# Tuning a minibinder against an immunity protein 35 domain

The surface this binder covers is made largely of loops, where exposed backbone and small glycine and alanine residues lie among aromatic side chains, with helices and a strand nearby. It belongs to an immunity protein 35 domain-containing protein from Gammaproteobacteria.

Target sequence: MNISQARDLVNQYLQVEEKKVNEFGCALPNYVNPNIKLVIDEKHTKTHDFGWVFYFNDKKFIETNNWEYALGGNAPIIVDKARTDLIHTGTAHPIEYYVNNYLKNGDPFKE

Starting minibinder, 79 residues: QDDADYYYGNPEVLLEMVERYVAKVVKSAEEQGLDEAIARLERLLARFESNPNLQSDPNLEEMKAVVRRAIEALREARQ

All structures and binding effects here are computed estimates that only experiments could confirm. Each design is compared with the template, the best design so far. Substitutions are always in the binder, and target residues are labelled as such.

## D to P at position 57, P to G at position 58

Q: What happens when proline moves one place back in this loop, leaving glycine behind?

A: The pair is expected to reduce affinity greatly. In the template, D57 hydrogen-bonds to target T91 and P58 rests against target A92. The variant cannot be placed reliably, perhaps because it both removes a polar side chain and reshapes the loop.

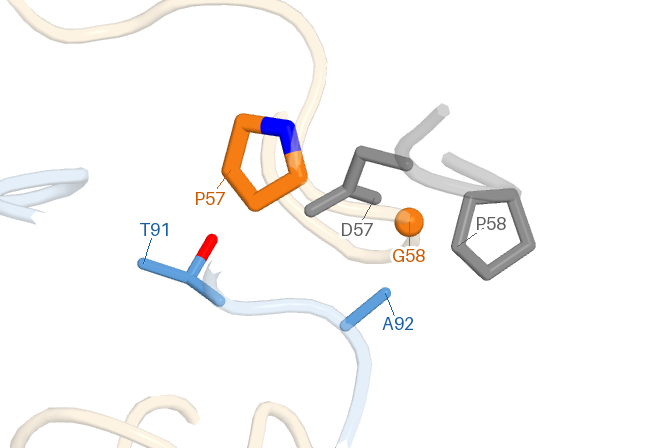
D to P at position 57 and P to G at position 58 near target T91 and A92, with old side chains gray, new ones orange and target residues blue. These views use one predicted model apiece and draw its polar contacts as dashes; the description keeps to bonds found in a majority of the models.

## L to P at position 54, D to Q at position 57

Q: How do proline and glutamine fare beside target T91?

A: They are predicted to be strongly deleterious. L54 packs against that threonine while D57 hydrogen-bonds to it. No dependable binding mode emerges, which suggests that at least one of these residues matters.

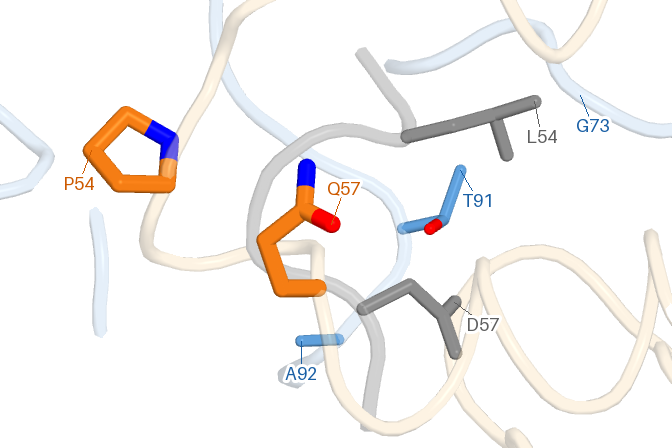
L to P at position 54 and D to Q at position 57, overlaid on the template's pose near target T91.

## Y to W at position 7, Y to R at position 21

Q: What follows from exchanging these tyrosines for tryptophan and arginine?

A: This design is expected to enhance affinity, and both substitutions enter the template. Y21 lay against target P29 and Y31, whereas R21 lies against target L28 and hydrogen-bonds to the backbone of target W67 and A70. Arginine's long reach and hydrogen-bond donors suit exposed carbonyls. W7 keeps contact with target W67 but here lacks tyrosine's packing against target F61 and A70 and its bond to the target L71 backbone. Arginine is a plausible source of the gain, though it is not tested alone.

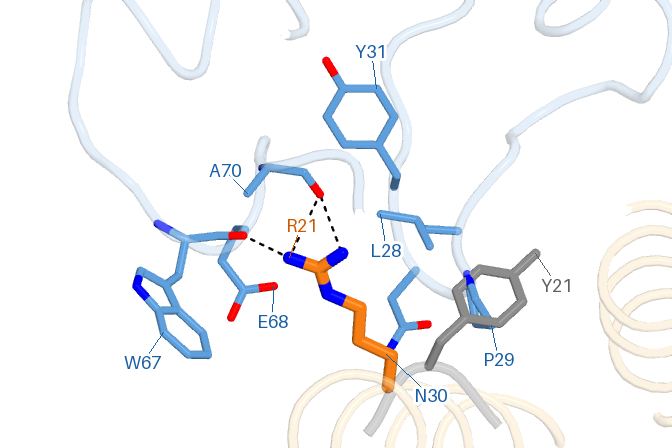
Y to R at position 21 among target L28, P29, Y31, W67 and A70.

## G to Q at position 9, R to K at position 47

Q: What is the effect of giving position 9 a glutamine side chain and position 47 a lysine?

A: A large loss of affinity is predicted, and the binder's placement becomes uncertain. G9 skims the target loop from G90 to P94, where glutamine may not fit. R47 forms a salt bridge with target E17, which the shorter lysine might reproduce poorly.

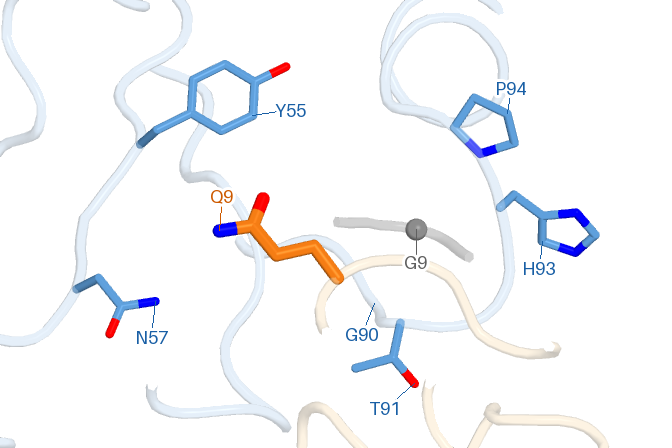
G to Q at position 9, overlaid on the template's pose near target G90, H93 and P94.

## K to P at position 24, D to G at position 57

Q: How does the binder respond to proline in its first helix and glycine at position 57?

A: The combination is predicted to be highly deleterious, with no reliable complex. It removes the side chains that form a salt bridge to target E68 and a hydrogen bond to target T91. Proline also lacks the backbone NH used in helices, so it may distort the segment that meets target N30.

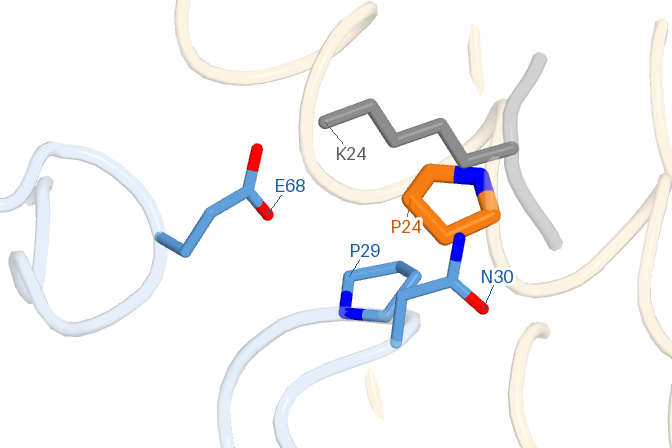
K to P at position 24, overlaid on the template's pose near target N30 and E68.

## R to K at position 40, R to L at position 43

Q: What if these second-helix arginines become lysine and leucine?

A: The change is predicted to be roughly neutral, and the template stays. R40 only brushes target C26 and Y31, and K40 makes no lasting contact. R43 packs against target F24 and bonds to its backbone, while L43 merely grazes it. Neither arginine appears essential.

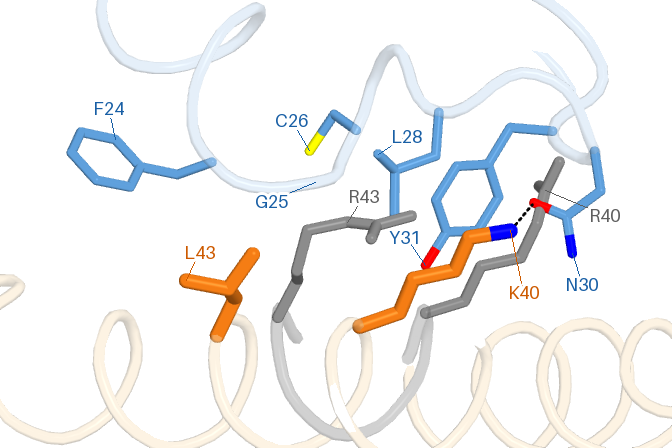
R to K at position 40 and R to L at position 43 near target F24, C26 and Y31.

## G to N at position 9, N to T at position 53

Q: How do asparagine and threonine perform in these loops?

A: They are expected to reduce affinity. N9 adds packing against target P76 and P94 and bonds to the backbone of target G90 and H93, but neighboring Y8 loses its bonds to target F56 and N57. T53 still touches target A75 but lacks asparagine's bonds to target T89 and T91. The new contacts apparently do not repay the losses.

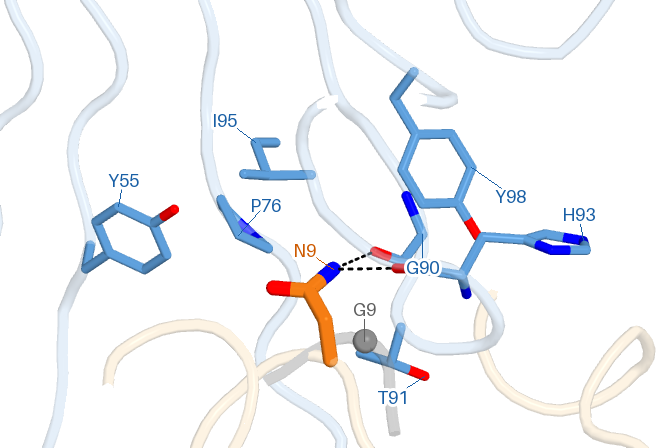
G to N at position 9 near target P76, G90 and H93.

## R to M at position 43, N to L at position 53

Q: What comes of making both positions hydrophobic?

A: Predicted affinity falls sharply, and no convincing bound arrangement is found. Leucine's side chain cannot replace the hydrogen bond from N53 to the target T89 backbone. Since the bond from R43 to target F24 seemed dispensable earlier, position 53 is the likelier cause, although it is not isolated.

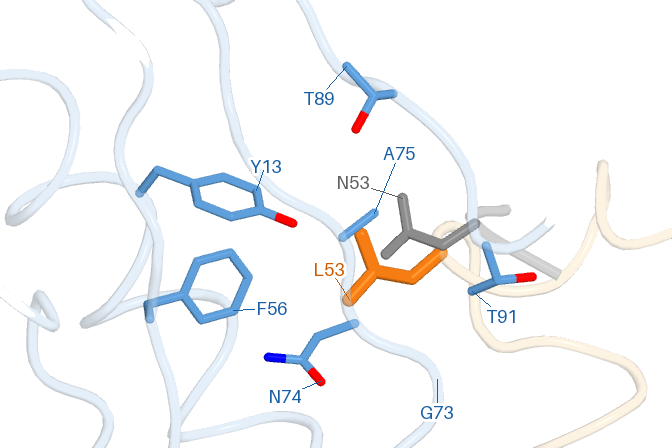
N to L at position 53, overlaid on the template's pose near target A75, T89 and T91.

## R to Y at position 20, L to F at position 44

Q: What does an extra aromatic ring on each helix do?

A: The pair is predicted to be deleterious. Y20 preserves arginine's packing against target W67 and adds packing and a hydrogen bond with target E68. F44 loses leucine's light touch on target L28. These contacts do not readily explain the decline.

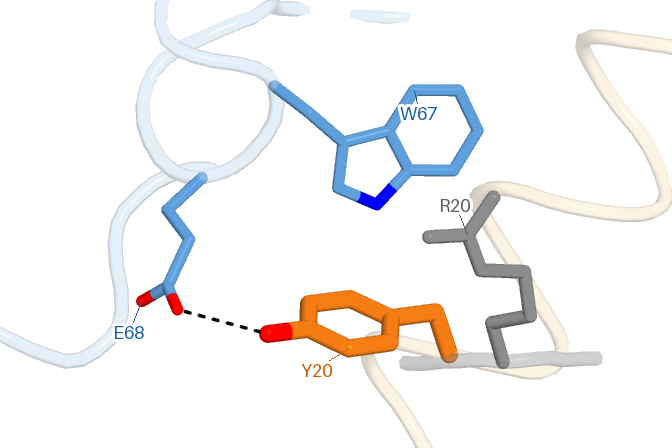
R to Y at position 20 beside target W67 and E68.

## A to F at position 4, L to T at position 14

Q: How does a larger residue at position 4 combine with a smaller, polar one at 14?

A: This design is expected to reduce affinity severely, and its pose is unresolved. A4 sits against target H44 and Y55, where a ring may be crowded. L14 covers target G72, G73 and T91, and threonine may be too short to reach this glycine-rich patch.

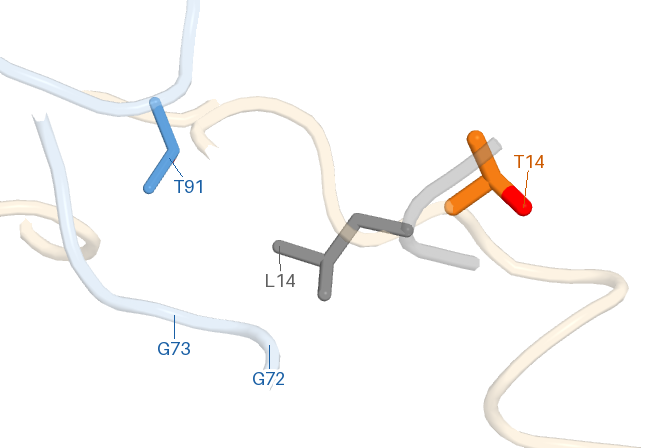
L to T at position 14, overlaid on the template's pose near target G72, G73 and T91.

## Q to F at position 1, Y to F at position 8

Q: What results from placing phenylalanine at both sites?

A: A strongly deleterious effect is predicted. Position 1 has little contact before or after. F8 still packs against target Y55 and P76, but without the hydroxyl it loses the bonds to target N57 and the target F56 backbone. The backbone bond from N10 to target T91 also disappears. The ring alone seems insufficient.

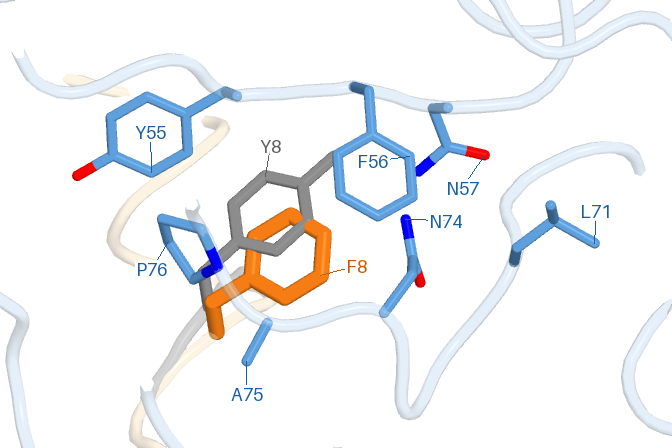
Y to F at position 8 among target Y55, F56, N57 and P76.

## D to R at position 5, V to F at position 13

Q: What happens when position 5 reverses charge and position 13 gains a ring?

A: Affinity is expected to drop steeply. R5 turns a like-charge encounter with target E96 into a salt bridge, but F13 loses valine's contact with target W67. Y8 also loses its bonds to target F56 and N57, bonding to target D41 instead, and N10 releases target T91. The wider disruption probably outweighs the improved charge pairing.

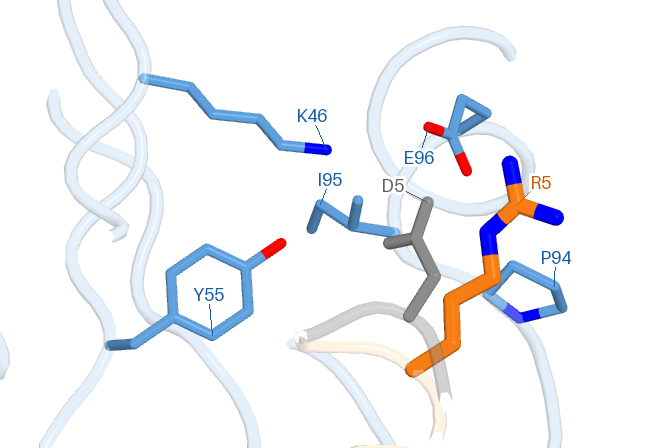
D to R at position 5 near target K46 and E96.

## L to V at position 14, M to R at position 17

Q: How do valine and arginine fare on the first helix?

A: They are predicted to be very deleterious, leaving no trustworthy pose. L14 and M17 both lie over target G72. Valine shortens that cover and arginine may bury a charge there, so either could be responsible.

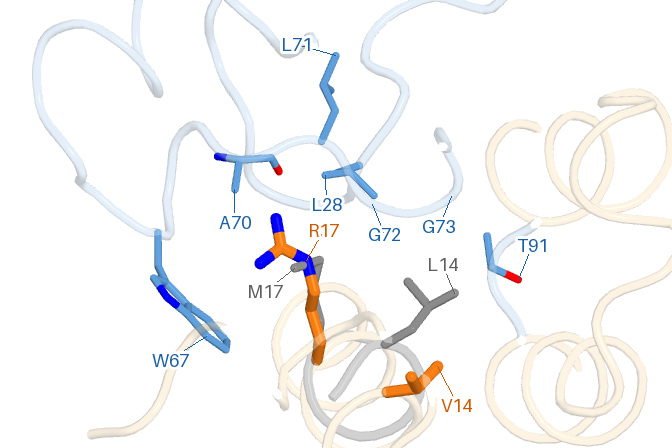
L to V at position 14 and M to R at position 17, overlaid on the template's pose near target G72 and G73.

## Y to E at position 8, A to S at position 46

Q: What is the effect of glutamate in the opening loop with serine in the second helix?

A: The pair is expected to reduce affinity markedly. Neither residue at position 46 holds a target contact. E8 bonds to the backbone of target G73 and N74 but gives up tyrosine's packing and hydrogen bonds, and N10 again loses target T91. This supports a need for both ring and hydroxyl at position 8.

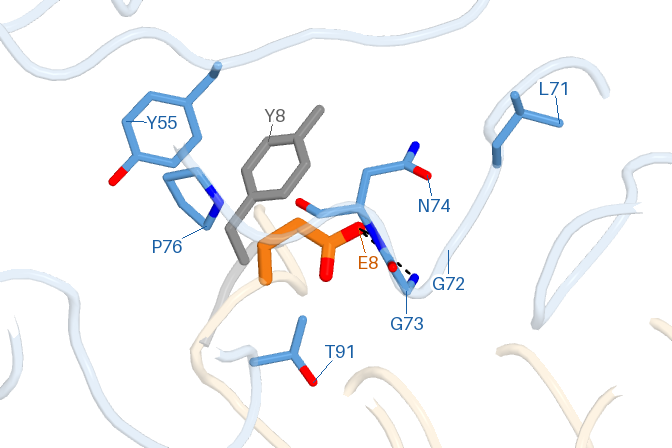
Y to E at position 8 near target Y55, G73, N74 and P76.

## R to S at position 43, S to D at position 56

Q: What follows when position 43 shrinks to serine and position 56 becomes aspartate?

A: The design is predicted to be beneficial, and both substitutions join the template. S43 retains arginine's packing and backbone bond with target F24. Where S56 only grazed target A92 and F109, D56 hydrogen-bonds to target Y98 and packs against target Y98 and F109. Q55 also reaches target F109, while P58 leaves target A92. A carboxylate suits a tyrosine hydroxyl, so this patch may explain the gain, though the substitutions are not separated.

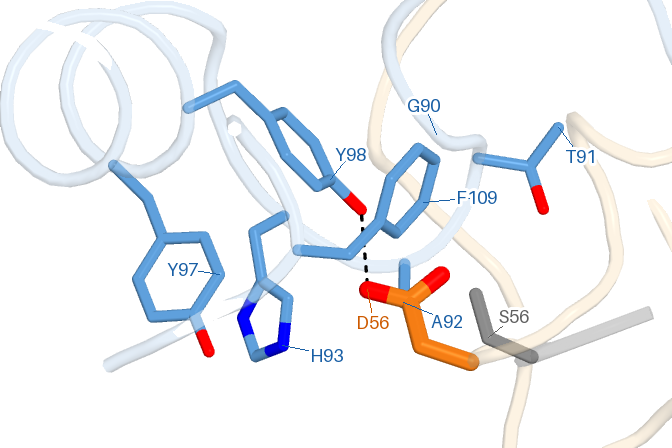
S to D at position 56 near target A92, Y98 and F109.

## K to E at position 24, N to Y at position 53

Q: How does a charge reversal at position 24 combine with tyrosine at 53?

A: A large reduction in affinity is expected. E24 loses lysine's salt bridge to target E68 and its packing against target Y31, and R21 loses its bond to target W67. Y53 gains bonds to target Y13 and H88, but forfeits the bond to target T89 and part of the bonding to target T91. Both sites may contribute.

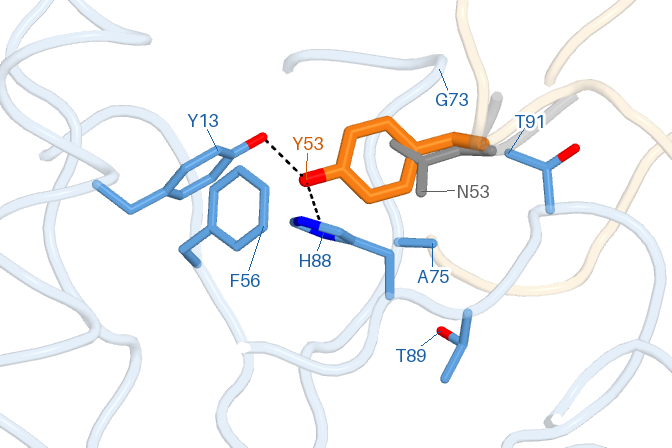
N to Y at position 53 among target Y13, H88, T89 and T91.

## Q to E at position 1, G to S at position 9

Q: What do a terminal glutamate and a serine at position 9 bring?

A: They are predicted to be deleterious. Position 1 stays clear of the target. S9 bonds to the target H93 backbone, but Y8 loses its packing against target P76 and N10 its bond to target T91. Even a small side chain here seems to unsettle its neighbors.

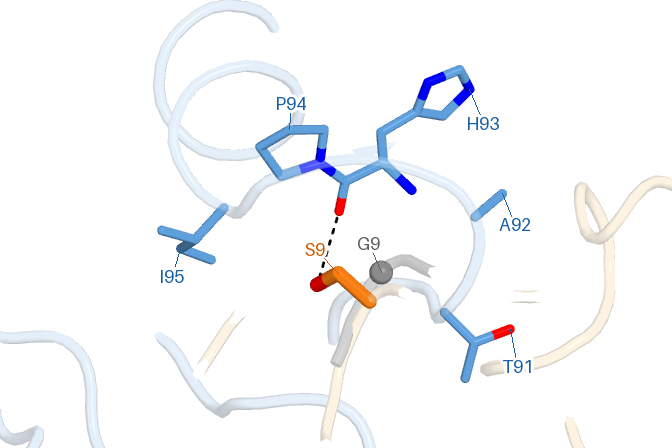
G to S at position 9 near target T91, H93 and P94.

## The resulting design and what the target favors

The best design carries Y to W at position 7, Y to R at position 21, R to S at position 43 and S to D at position 56. Together they are expected to enhance affinity greatly over the start, and the interface is modelled with confidence.

Final sequence: QDDADYWYGNPEVLLEMVERRVAKVVKSAEEQGLDEAIARLESLLARFESNPNLQDDPNLEEMKAVVRRAIEALREARQ

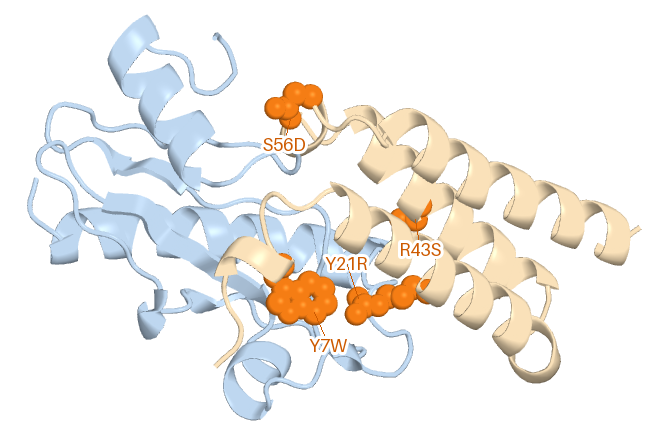
The final complex, with the target pale blue, the binder pale orange and side chains that differ from the start as orange spheres.

Because substitutions come in pairs, preferences at single positions remain inferences. The predictions favor a binder that surrounds target T91 with hydrogen bonds from the N10 backbone, N53 and D57, plus packing from L14 and L54. They favor tyrosine at position 8, glycine at 9, and long nonpolar side chains at 14 and 17 over the target's glycines.

Around this core, they favor an aromatic residue at 7 against target W67, arginine at 21 for exposed backbone, lysine at 24 opposite target E68, and aspartate at 56 beside target Y98. Positions 40 and 43 appear more permissive. The predictions argue against introducing proline at contact positions, and against gaining a local bond at the cost of those made by Y8, N10 or N53.